Engineer: Methionine is the signature residue of this site, recurring in its helices, strands and loops. The target is a Brachybacterium protein annotated as polyketide cyclase / dehydrase and lipid transport, and the design is a 64-residue minibinder.

Target: MSTQEIRLTQHVAASVEDVWAILTDIAHADENLSGIEAVELLTPGPYSVGFRWRETRRMMGMSATEEIEVTALEPLRRSEVTARNGEVTYHTVHSLVEKPGGTDLVMEFGMEMPAKRGITRLMNAAMAKVGFSATRKVMEQDLQDLAAAAELRHG

Starting binder: SEEIEEMLEFGEEMIEAIREELEELAENGEDPEEVIELAREALRKLAENFPDYFRAYLHMVLRR

Structure prediction before any mutation:
Amino acid sequence: MSTQEIRLTQHVAASVEDVWAILTDIAHADENLSGIEAVELLTPGPYSVGFRWRETRRMMGMSATEEIEVTALEPLRRSEVTARNGEVTYHTVHSLVEKPGGTDLVMEFGMEMPAKRGITRLMNAAMAKVGFSATRKVMEQDLQDLAAAAELRHG
Amino acid sequence: SEEIEEMLEFGEEMIEAIREELEELAENGEDPEEVIELAREALRKLAENFPDYFRAYLHMVLRR
């Protein structure tokens, strides 16, 4: 299995509770995150391990829909979600760290795929390089949107 | 259009990424004739399967 990761940090002028509330409010994610076009909840109940939703995103006239599941959770501290596409598994982790004046929201993205050789390995490596460059920009926008939404919550 | 510009940018970036991978293989002592064959095959795969590669790219970027 080969993996690659992106890690970004966004300071948010809001409490851990406010950041967590925005982060886990999947039902309104399309209102809070400018990159999300639509959300469909697939499981009842609260944001917890096993919670799933279908998320449609739009970027520059193109869109894709993905099914996402919460696979690990430490309330107010850490949330891991997972999505799959064929043999590729994508992991996204949000971590909250209390800081003077607010919260640092740390976002990590990575993917796992079966090890390959020859031409398939070469094409996969090229795809990863191109995809991670663009993914970093989307993550930066999401973090800015989450920060803005949490800060508007007033506490 | 924005979709066309994104497809063109993706194609250019893929060619550059493929070139970088091939250069690493050559620097790591791979047989030059094998590197040339991989280059030919990589470009053929990209051209013949461009819609599939672009779709996979969109899923990666928009999925996060």
């Amino acid at each position: 299995m080969s993996t690659q990761e992106i890690r970004l940090t966004q300071h948010v002028a809001a409490s851990v509770e406010d950041v967590w509330a925005i982060l886990t409010d999947i039902a309104h994610a399309d209102e809070n995150l400018s990159g999300i076009e639509a959300v469909e909840l697939l499981t009842p109940g609260p944001y917890s391990v096993g919670f799933r939703w279908r998320e449609t995103r739009r970027m520059m006239g193109m869109s894709a829909t993905e099914e996402i599941e919460v696979t690990a959770l430490e309330p107010l501290r850490r949330s891991e979600v997972t999505a799959r596409n064929g043999e590729v598994t994508y992991h996204t982790v949000h971590s909250l760290v209390e800081k003077p004046g607010g919260t640092d929201l740390v976002m990590e993205f990575g993917m796992e795929m079966p090890a390959k050789r020859g031409i398939t390995r070469l094409m996969n490596a090229a795809m990863a390089k191109v995809g991670f460059s663009a993914t970093r920009k989307v993550m930066e926008q999401d973090l800015q949107d989450l920060a803005a939404a949490a800060e508007l919550r007033h506490g | 259009s924005e979709e066309i510009e994104e497809m063109l940018e993706f194609g250019e970036e893929m060619i550059e990424a493929i070139r970088e991978e091939l250069e690493e293989l050559a620097e790591n002592g791979e047989d030059p004739e094998e590197v040339i064959e991989l280059a030919r095959e990589a470009l053929r795969k990209l051209a013949e399967n461009f819609p599939d590669y672009f779709r996979a790219y969109l899923h990666m970027v928009l999925r996060r």

Analyst: Every structure and binding effect we discuss is computed, and none is measured. Each trial edits the binder and is compared with the reference, the best design so far. Both chains have a Met60, so I specify which I mean.

Engineer: I'm deciding whether to order Leu46 to Phe, Arg63 to Gln and Arg64 to Gln together. Is predicted binding better or worse than at the start?

Analyst: Better; predicted binding improves, and this becomes the reference. In the second helix, Phe46 rests against target Met123, which leucine only grazed. In the tail, Gln63 adds a hydrogen bond to target Glu66. Gln64 gives up a salt bridge to target Asp142 but removes a positive charge beside target Arg57. Any of the three edits could be responsible.

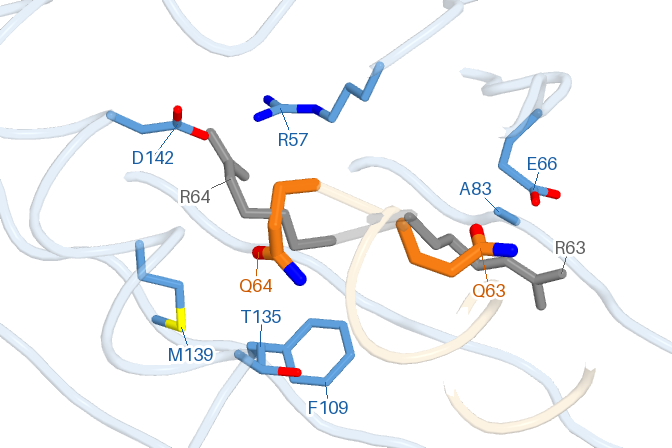
Arg64 to Gln and Arg63 to Gln near target Arg57, Glu66 and Asp142, with old side chains gray, new ones orange and target residues blue. Here and below, any dashes link polar atoms that lie close in one sampled model; the text counts only contacts that most of the models share.

Engineer: Is the Glu3 to Gln variant expected to bind less well than the reference?

Analyst: No, about as well in the prediction. Both side chains reach from the first helix to target Met62, so the charge seems unimportant. The reference stays.

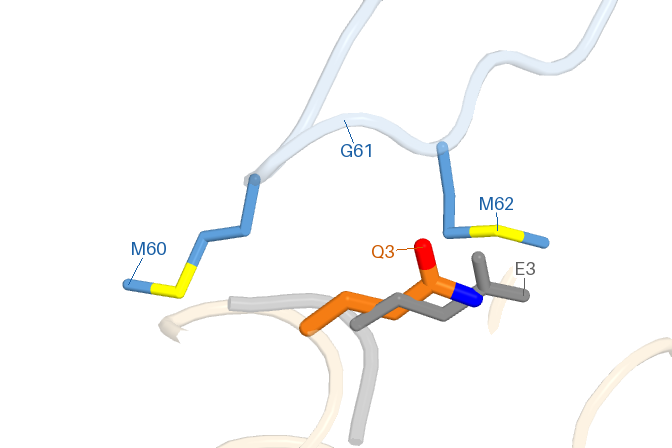
Glu3 to Gln beside target Met60, Gly61 and Met62.

Engineer: Does Met14 to Tyr strengthen the binder's modelled hold?

Analyst: No, modelled binding stays roughly where it was. Tyrosine keeps this first-helix position against target Ala126 and Met127 and hydrogen-bonds to the Met123 backbone. But it loses target Val130, and binder Phe46 loses target Met123. The gains and losses may cancel, and Met14 remains.

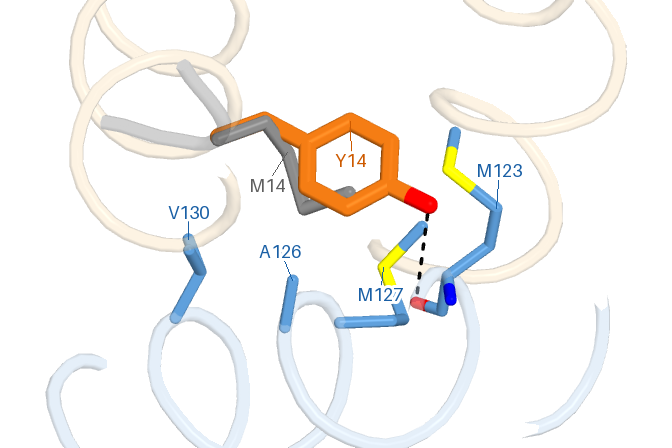
Met14 to Tyr among target Met123, Ala126, Met127 and Val130.

Engineer: Is predicted binding enhanced by Glu41 to Asn, His59 to Tyr and Met60 to Tyr?

Analyst: No, it is predicted to be greatly diminished, and no reliable bound arrangement emerges. In the reference's second helix, Glu41 touches target Ile119, His59 hydrogen-bonds to target Glu66, and binder Met60 nestles among target Tyr90, Met111, Met127, Gly131 and Phe132. A rigid, polar-tipped ring may fit that pocket poorly, but the edits aren't separated.

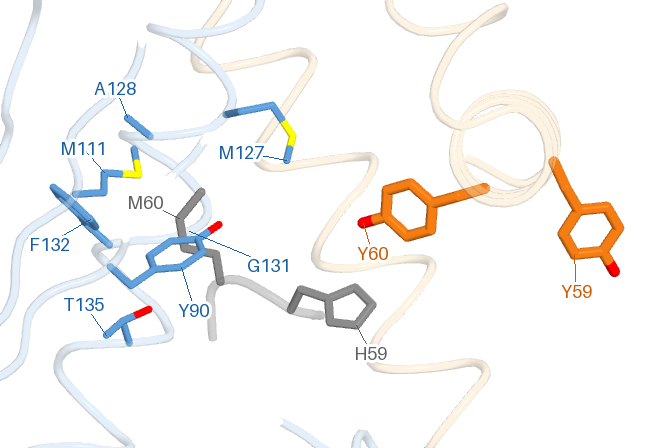
Met60 to Tyr and His59 to Tyr, overlaid on the reference pose near target Tyr90, Met111 and Phe132.

Engineer: Can binder Met60 to Ala be regarded as beneficial for engaging the target?

Analyst: No, it is predicted to be detrimental. Alanine only brushes target Tyr90 and Thr135, giving up methionine's contacts with Met111, Met127, Gly131 and Phe132. This lone edit suggests that the hydrophobic pocket needs filling.

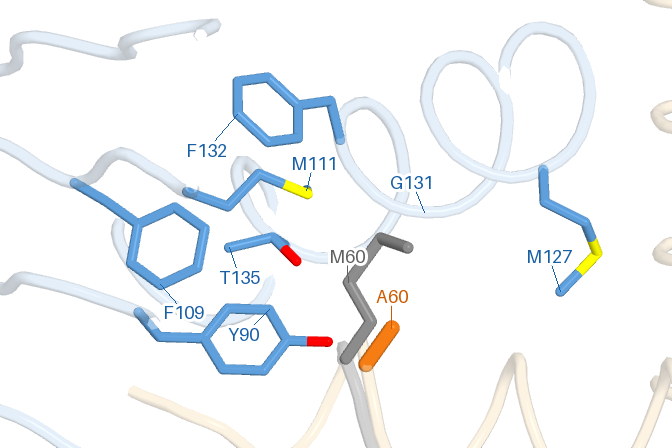
Binder Met60 to Ala among target Tyr90, Met111, Met127 and Phe132.

Engineer: Suppose I order Val61 to Leu. Should I expect better or worse binding?

Analyst: Worse; computed binding drops. At the end of the second helix, valine lies against target Met59, Gly131 and Ala134. Leucine trades Gly131 for Thr135, and binder Gln64 loses target Val138. Glycine and alanine let another helix approach closely, which probably suits the shorter valine.

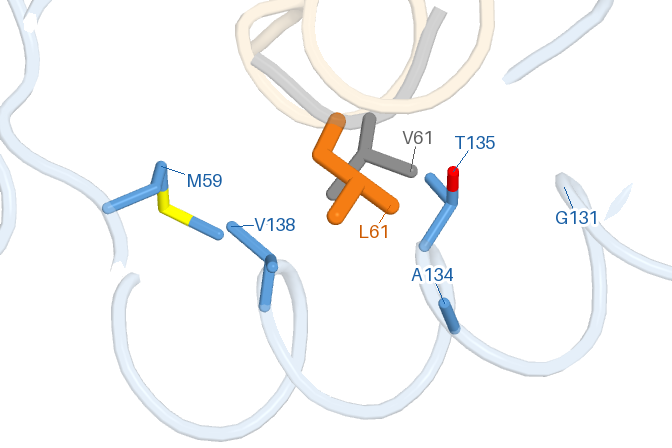
Val61 to Leu near target Met59, Gly131, Ala134 and Thr135.

Engineer: Does the Phe10 to Arg variant bind less well in the prediction?

Analyst: Yes, it is predicted to bind far less well. Phenylalanine in the first helix covers target Met127 and Val130. The variant can't be placed with confidence, so its contacts are unknown, but a charged group is probably a poor replacement on that greasy surface.

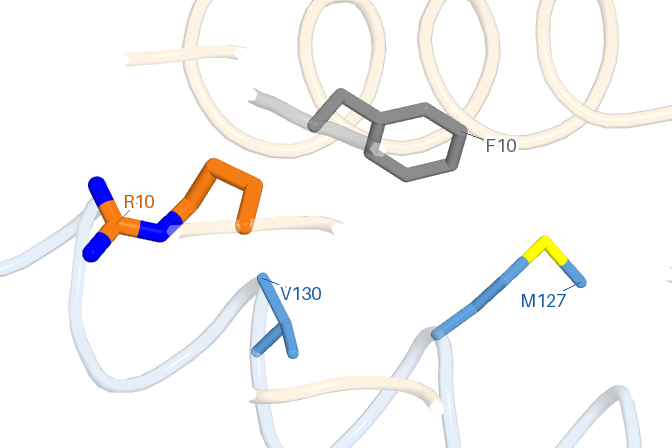
Phe10 to Arg beside target Met127 and Val130.

Engineer: Do Glu41 to Gln and Met60 to Phe strengthen the predicted grip?

Analyst: No, predicted binding gets weaker. Position 41 still touches target Ile119. Phe60 stays in the pocket, adding target Phe109 and Ala128 but losing Met127. A flexible methionine may follow the pocket's shape better than a ring, though the edit at 41 could contribute.

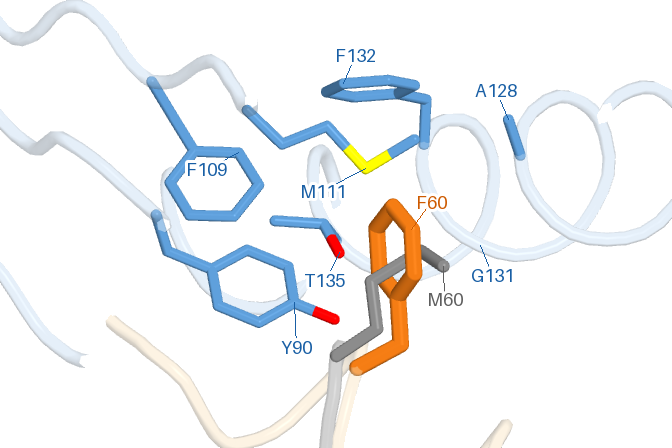
Binder Met60 to Phe among target Tyr90, Phe109, Met111 and Ala128.

Engineer: Is computed binding enhanced by Leu58 to Lys?

Analyst: Yes, computed binding is enhanced, and Lys58 joins the reference. Like leucine, it lies against target Met62 from the second helix. Binder Tyr57 now reaches that methionine too, and binder Met60 gains a backbone hydrogen bond to target Thr135, although Val61 loses target Met59. Lysine's carbon chain may preserve the packing while its charged tip suits water, but its own contacts don't explain the gain.

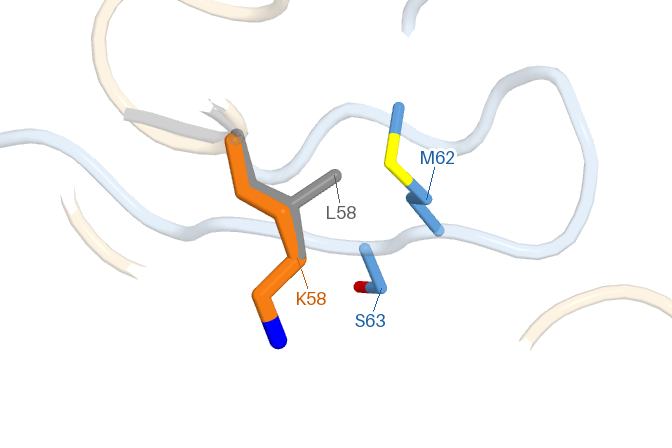
Leu58 to Lys beside target Met62 and Ser63.

Engineer: Can Met14 to Val, Ala56 to Val and Gln64 to Trp be considered beneficial?

Analyst: No, they are predicted to be highly detrimental. Val14 keeps target Val130 but no longer reaches Ala126 or Met127. Val56 settles against target Met127, while Trp64 extends to target Thr92, His94 and Phe109. Meanwhile, binder Met60 loses target Phe132 and Val61 loses target Gly131. The new contacts may not repay the loosened helix packing.

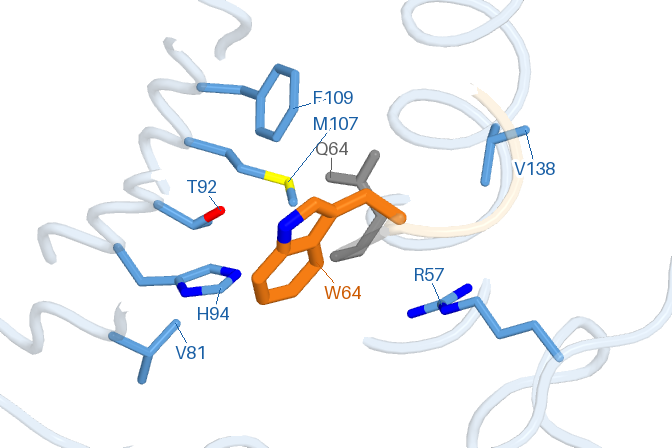
Gln64 to Trp near target Arg57, Thr92, His94 and Met107.

Engineer: I'm weighing an order for Glu13 to Ala with Met60 to Phe. Is it predicted to be better or worse?

Analyst: Much worse; predicted binding drops sharply. Ala13, in the first helix, still touches target Val130. Phe60 gains target Phe109 but loses Met127 and the backbone hydrogen bond to Thr135. Both trials with Phe60 fare poorly, which casts suspicion on the ring, though neither isolates it.

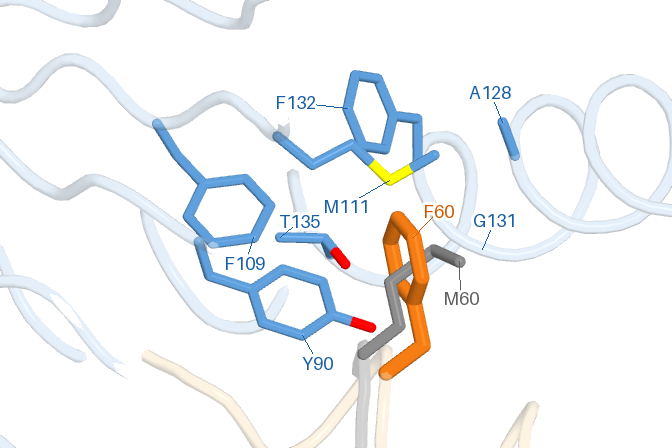
Binder Met60 to Phe near target Tyr90, Phe109, Phe132 and Thr135.

Engineer: With Glu20 to Val and Gln64 to Met, is the design expected to bind less well?

Analyst: Yes, less well in the prediction. Valine can't keep the first helix's Glu20 salt bridge to target Lys129. Met64 leaves target Arg57, keeps Met107 and adds Thr135, Val138 and Met139. The lost charge pair may outweigh the added packing, or the tail edit may itself be unhelpful.

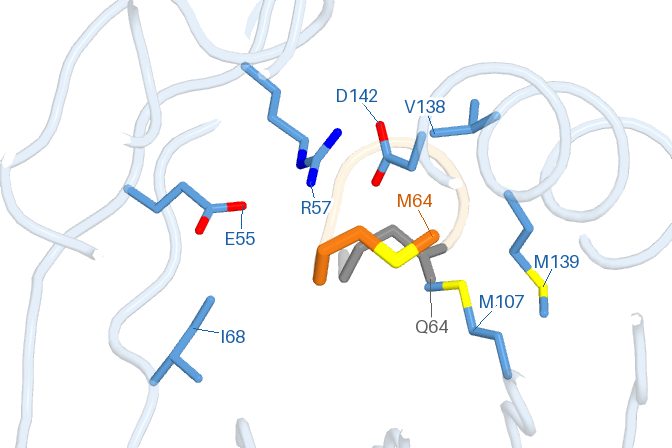
Gln64 to Met among target Arg57, Met107, Val138 and Met139.

Engineer: Do Glu6 to Arg, Tyr53 to Ala and Val61 to Leu strengthen the modelled hold?

Analyst: No, modelled binding gets far weaker, with no dependable complex to inspect. In the reference, Glu6 touches target Met60 and Met62, Tyr53 covers target Met123 and Met127, and Val61 meets target Gly131 and Ala134. Leu61 is already unfavorable alone, and removing the Tyr53 ring plausibly adds to the cost.

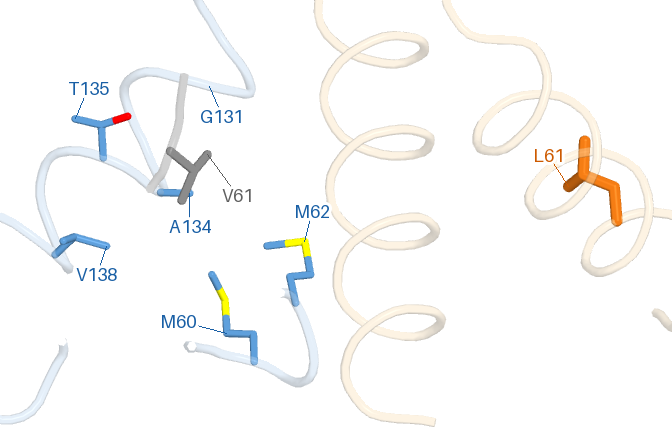
Val61 to Leu, overlaid on the reference pose near target Gly131, Ala134 and Thr135.

Engineer: Is predicted binding enhanced by Glu3 to Asn, Leu25 to Tyr and Gln64 to Trp?

Analyst: No, predicted binding is diminished. Position 3 still only skims target Gly61, while Tyr25 makes fuller contact with target Leu122. Trp64 adds target Leu33 and His94, but binder Glu2 and Glu41 lose their contacts with target Gly61 and Ile119. Again a bulkier tail accompanies a loss, without being its proven cause.

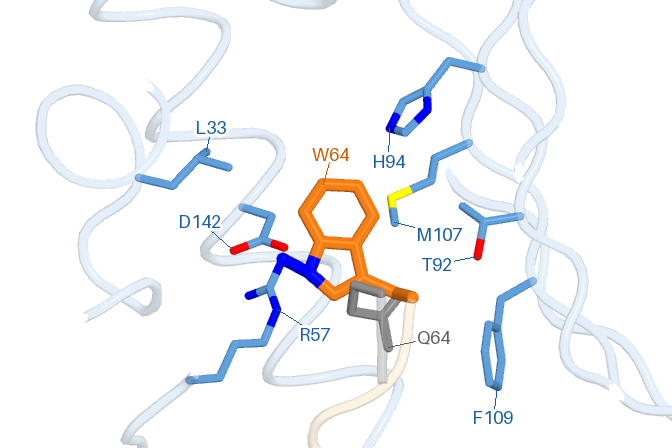
Gln64 to Trp near target Leu33, Arg57, His94 and Met107.

Engineer: Can Glu6 to Ala with Tyr57 to Phe be regarded as beneficial?

Analyst: Yes, the pair is predicted to be beneficial, and both edits enter the reference. Ala6 largely withdraws from target Met60 and Met62. Phe57, in the second helix, keeps target Met62, Val130, Gly131 and Ala134 and adds Met127. Shedding a charge and a hydroxyl near nonpolar surfaces may help, even though binder Met60 loses its hydrogen bond to target Thr135. Neither edit can be credited alone.

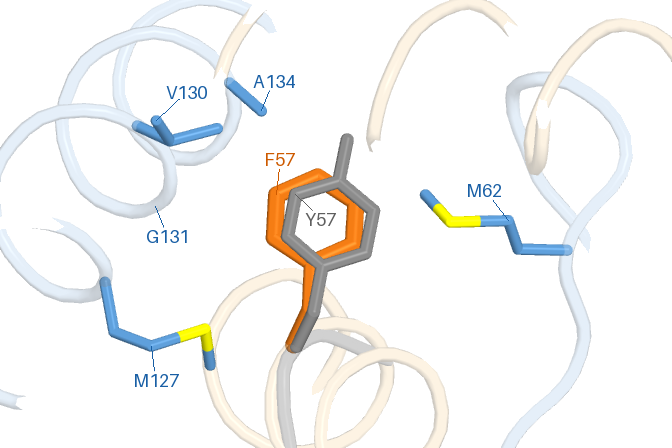
Tyr57 to Phe among target Met62, Met127, Val130, Gly131 and Ala134.

Engineer: Before I order Glu3 to Tyr, Glu21 to Tyr and Phe46 to Lys, is that combination expected to bind better or worse?

Analyst: Far worse; expected binding falls steeply, and the binder's placement becomes uncertain. In the reference, Glu3 is peripheral, but Glu21 lies against target Leu122 and Ala125 and forms a salt bridge with Lys129, while Phe46 meets target Met123. Removing that bridge and putting a charge beside the methionine could both hurt.

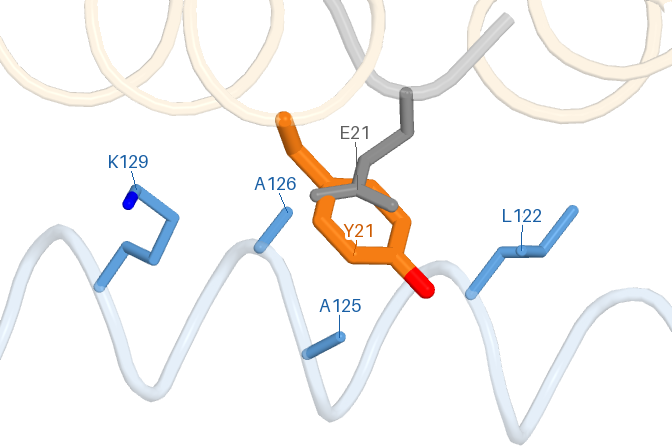
Glu21 to Tyr near target Leu122, Ala125 and Lys129.

Engineer: Do Leu25 to Lys, Glu41 to Met and Gln63 to His make the modelled design bind less well?

Analyst: Yes, less well as modelled. Lys25 moves closer to target Leu122, while Met41 nearly loses target Ile119. His63 keeps glutamine's neighbours, target Glu66, Tyr90 and Phe109, and adds Ile68 and Ala83. These contacts offer no clear explanation.

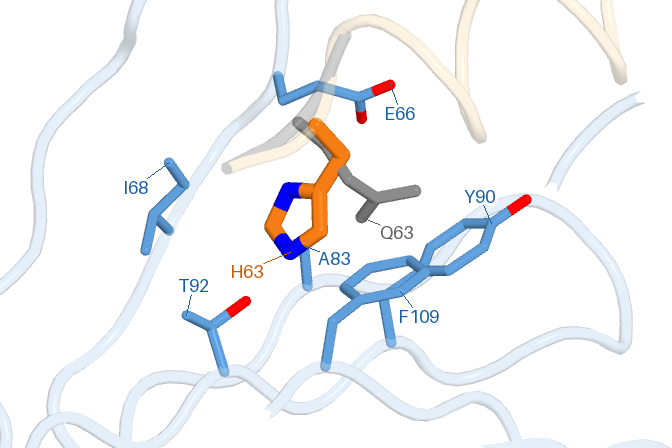
Gln63 to His among target Glu66, Ile68, Ala83 and Tyr90.

Engineer: Does Ala6 to Tyr strengthen the predicted hold on the target?

Analyst: No, predicted binding gets much weaker. Alanine sits lightly beside target Met60, Gly61 and Met62, whereas tyrosine leans on target Met60. The ring may crowd that loop, though this contact alone doesn't account for so large a loss.

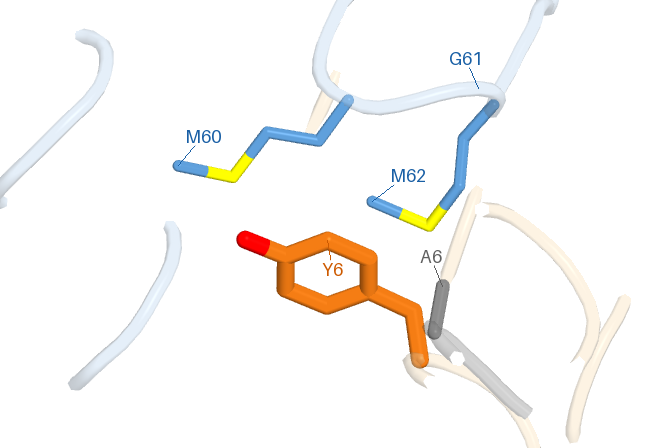
Ala6 to Tyr beside target Met60, Gly61 and Met62.

Engineer: Which design is best overall?

Analyst: The one carrying Glu6 to Ala, Leu46 to Phe, Tyr57 to Phe, Leu58 to Lys, Arg63 to Gln and Arg64 to Gln. It is predicted to bind far better than the start, with a confidently modelled interface.

Final binder: SEEIEAMLEFGEEMIEAIREELEELAENGEDPEEVIELAREALRKFAENFPDYFRAFKHMVLQQ

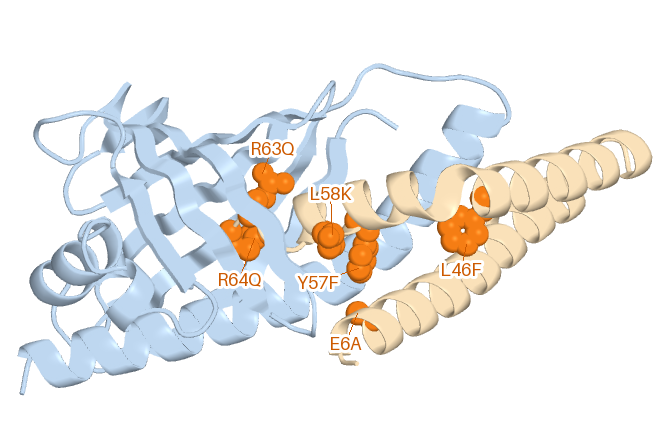
The whole final complex, with the target pale blue, the binder pale orange and side chains that differ from the start as orange spheres.

Engineer: So what does this target want from a binder?

Analyst: The predictions favor close hydrophobic cover of the target helix around Met123, Met127 and Val130, supplied by binder Phe10, Met14, Ile18, Phe46, Tyr53 and Phe57. Position 14 also tolerates tyrosine. They favor a flexible methionine at binder position 60, in the pocket by target Tyr90 and Met111, and a compact valine at 61 against target Gly131 and Ala134.

Around that core, the favored design keeps Glu20 and Glu21 paired with target Lys129, His59 hydrogen-bonded to target Glu66, and Lys58 along target Met62. It has a small alanine at 6 and neutral glutamines at 63 and 64.

Single edits argue against arginine at 10, alanine at 60, leucine at 61 and tyrosine at 6. Combined edits warn, less firmly, against rings at 60, large hydrophobic residues at 64 and removing the salt bridges to target Lys129. Extra contacts often accompany poorer outcomes here, so the predictions seem to favor side chains that fit the available space over those that simply touch more of the target.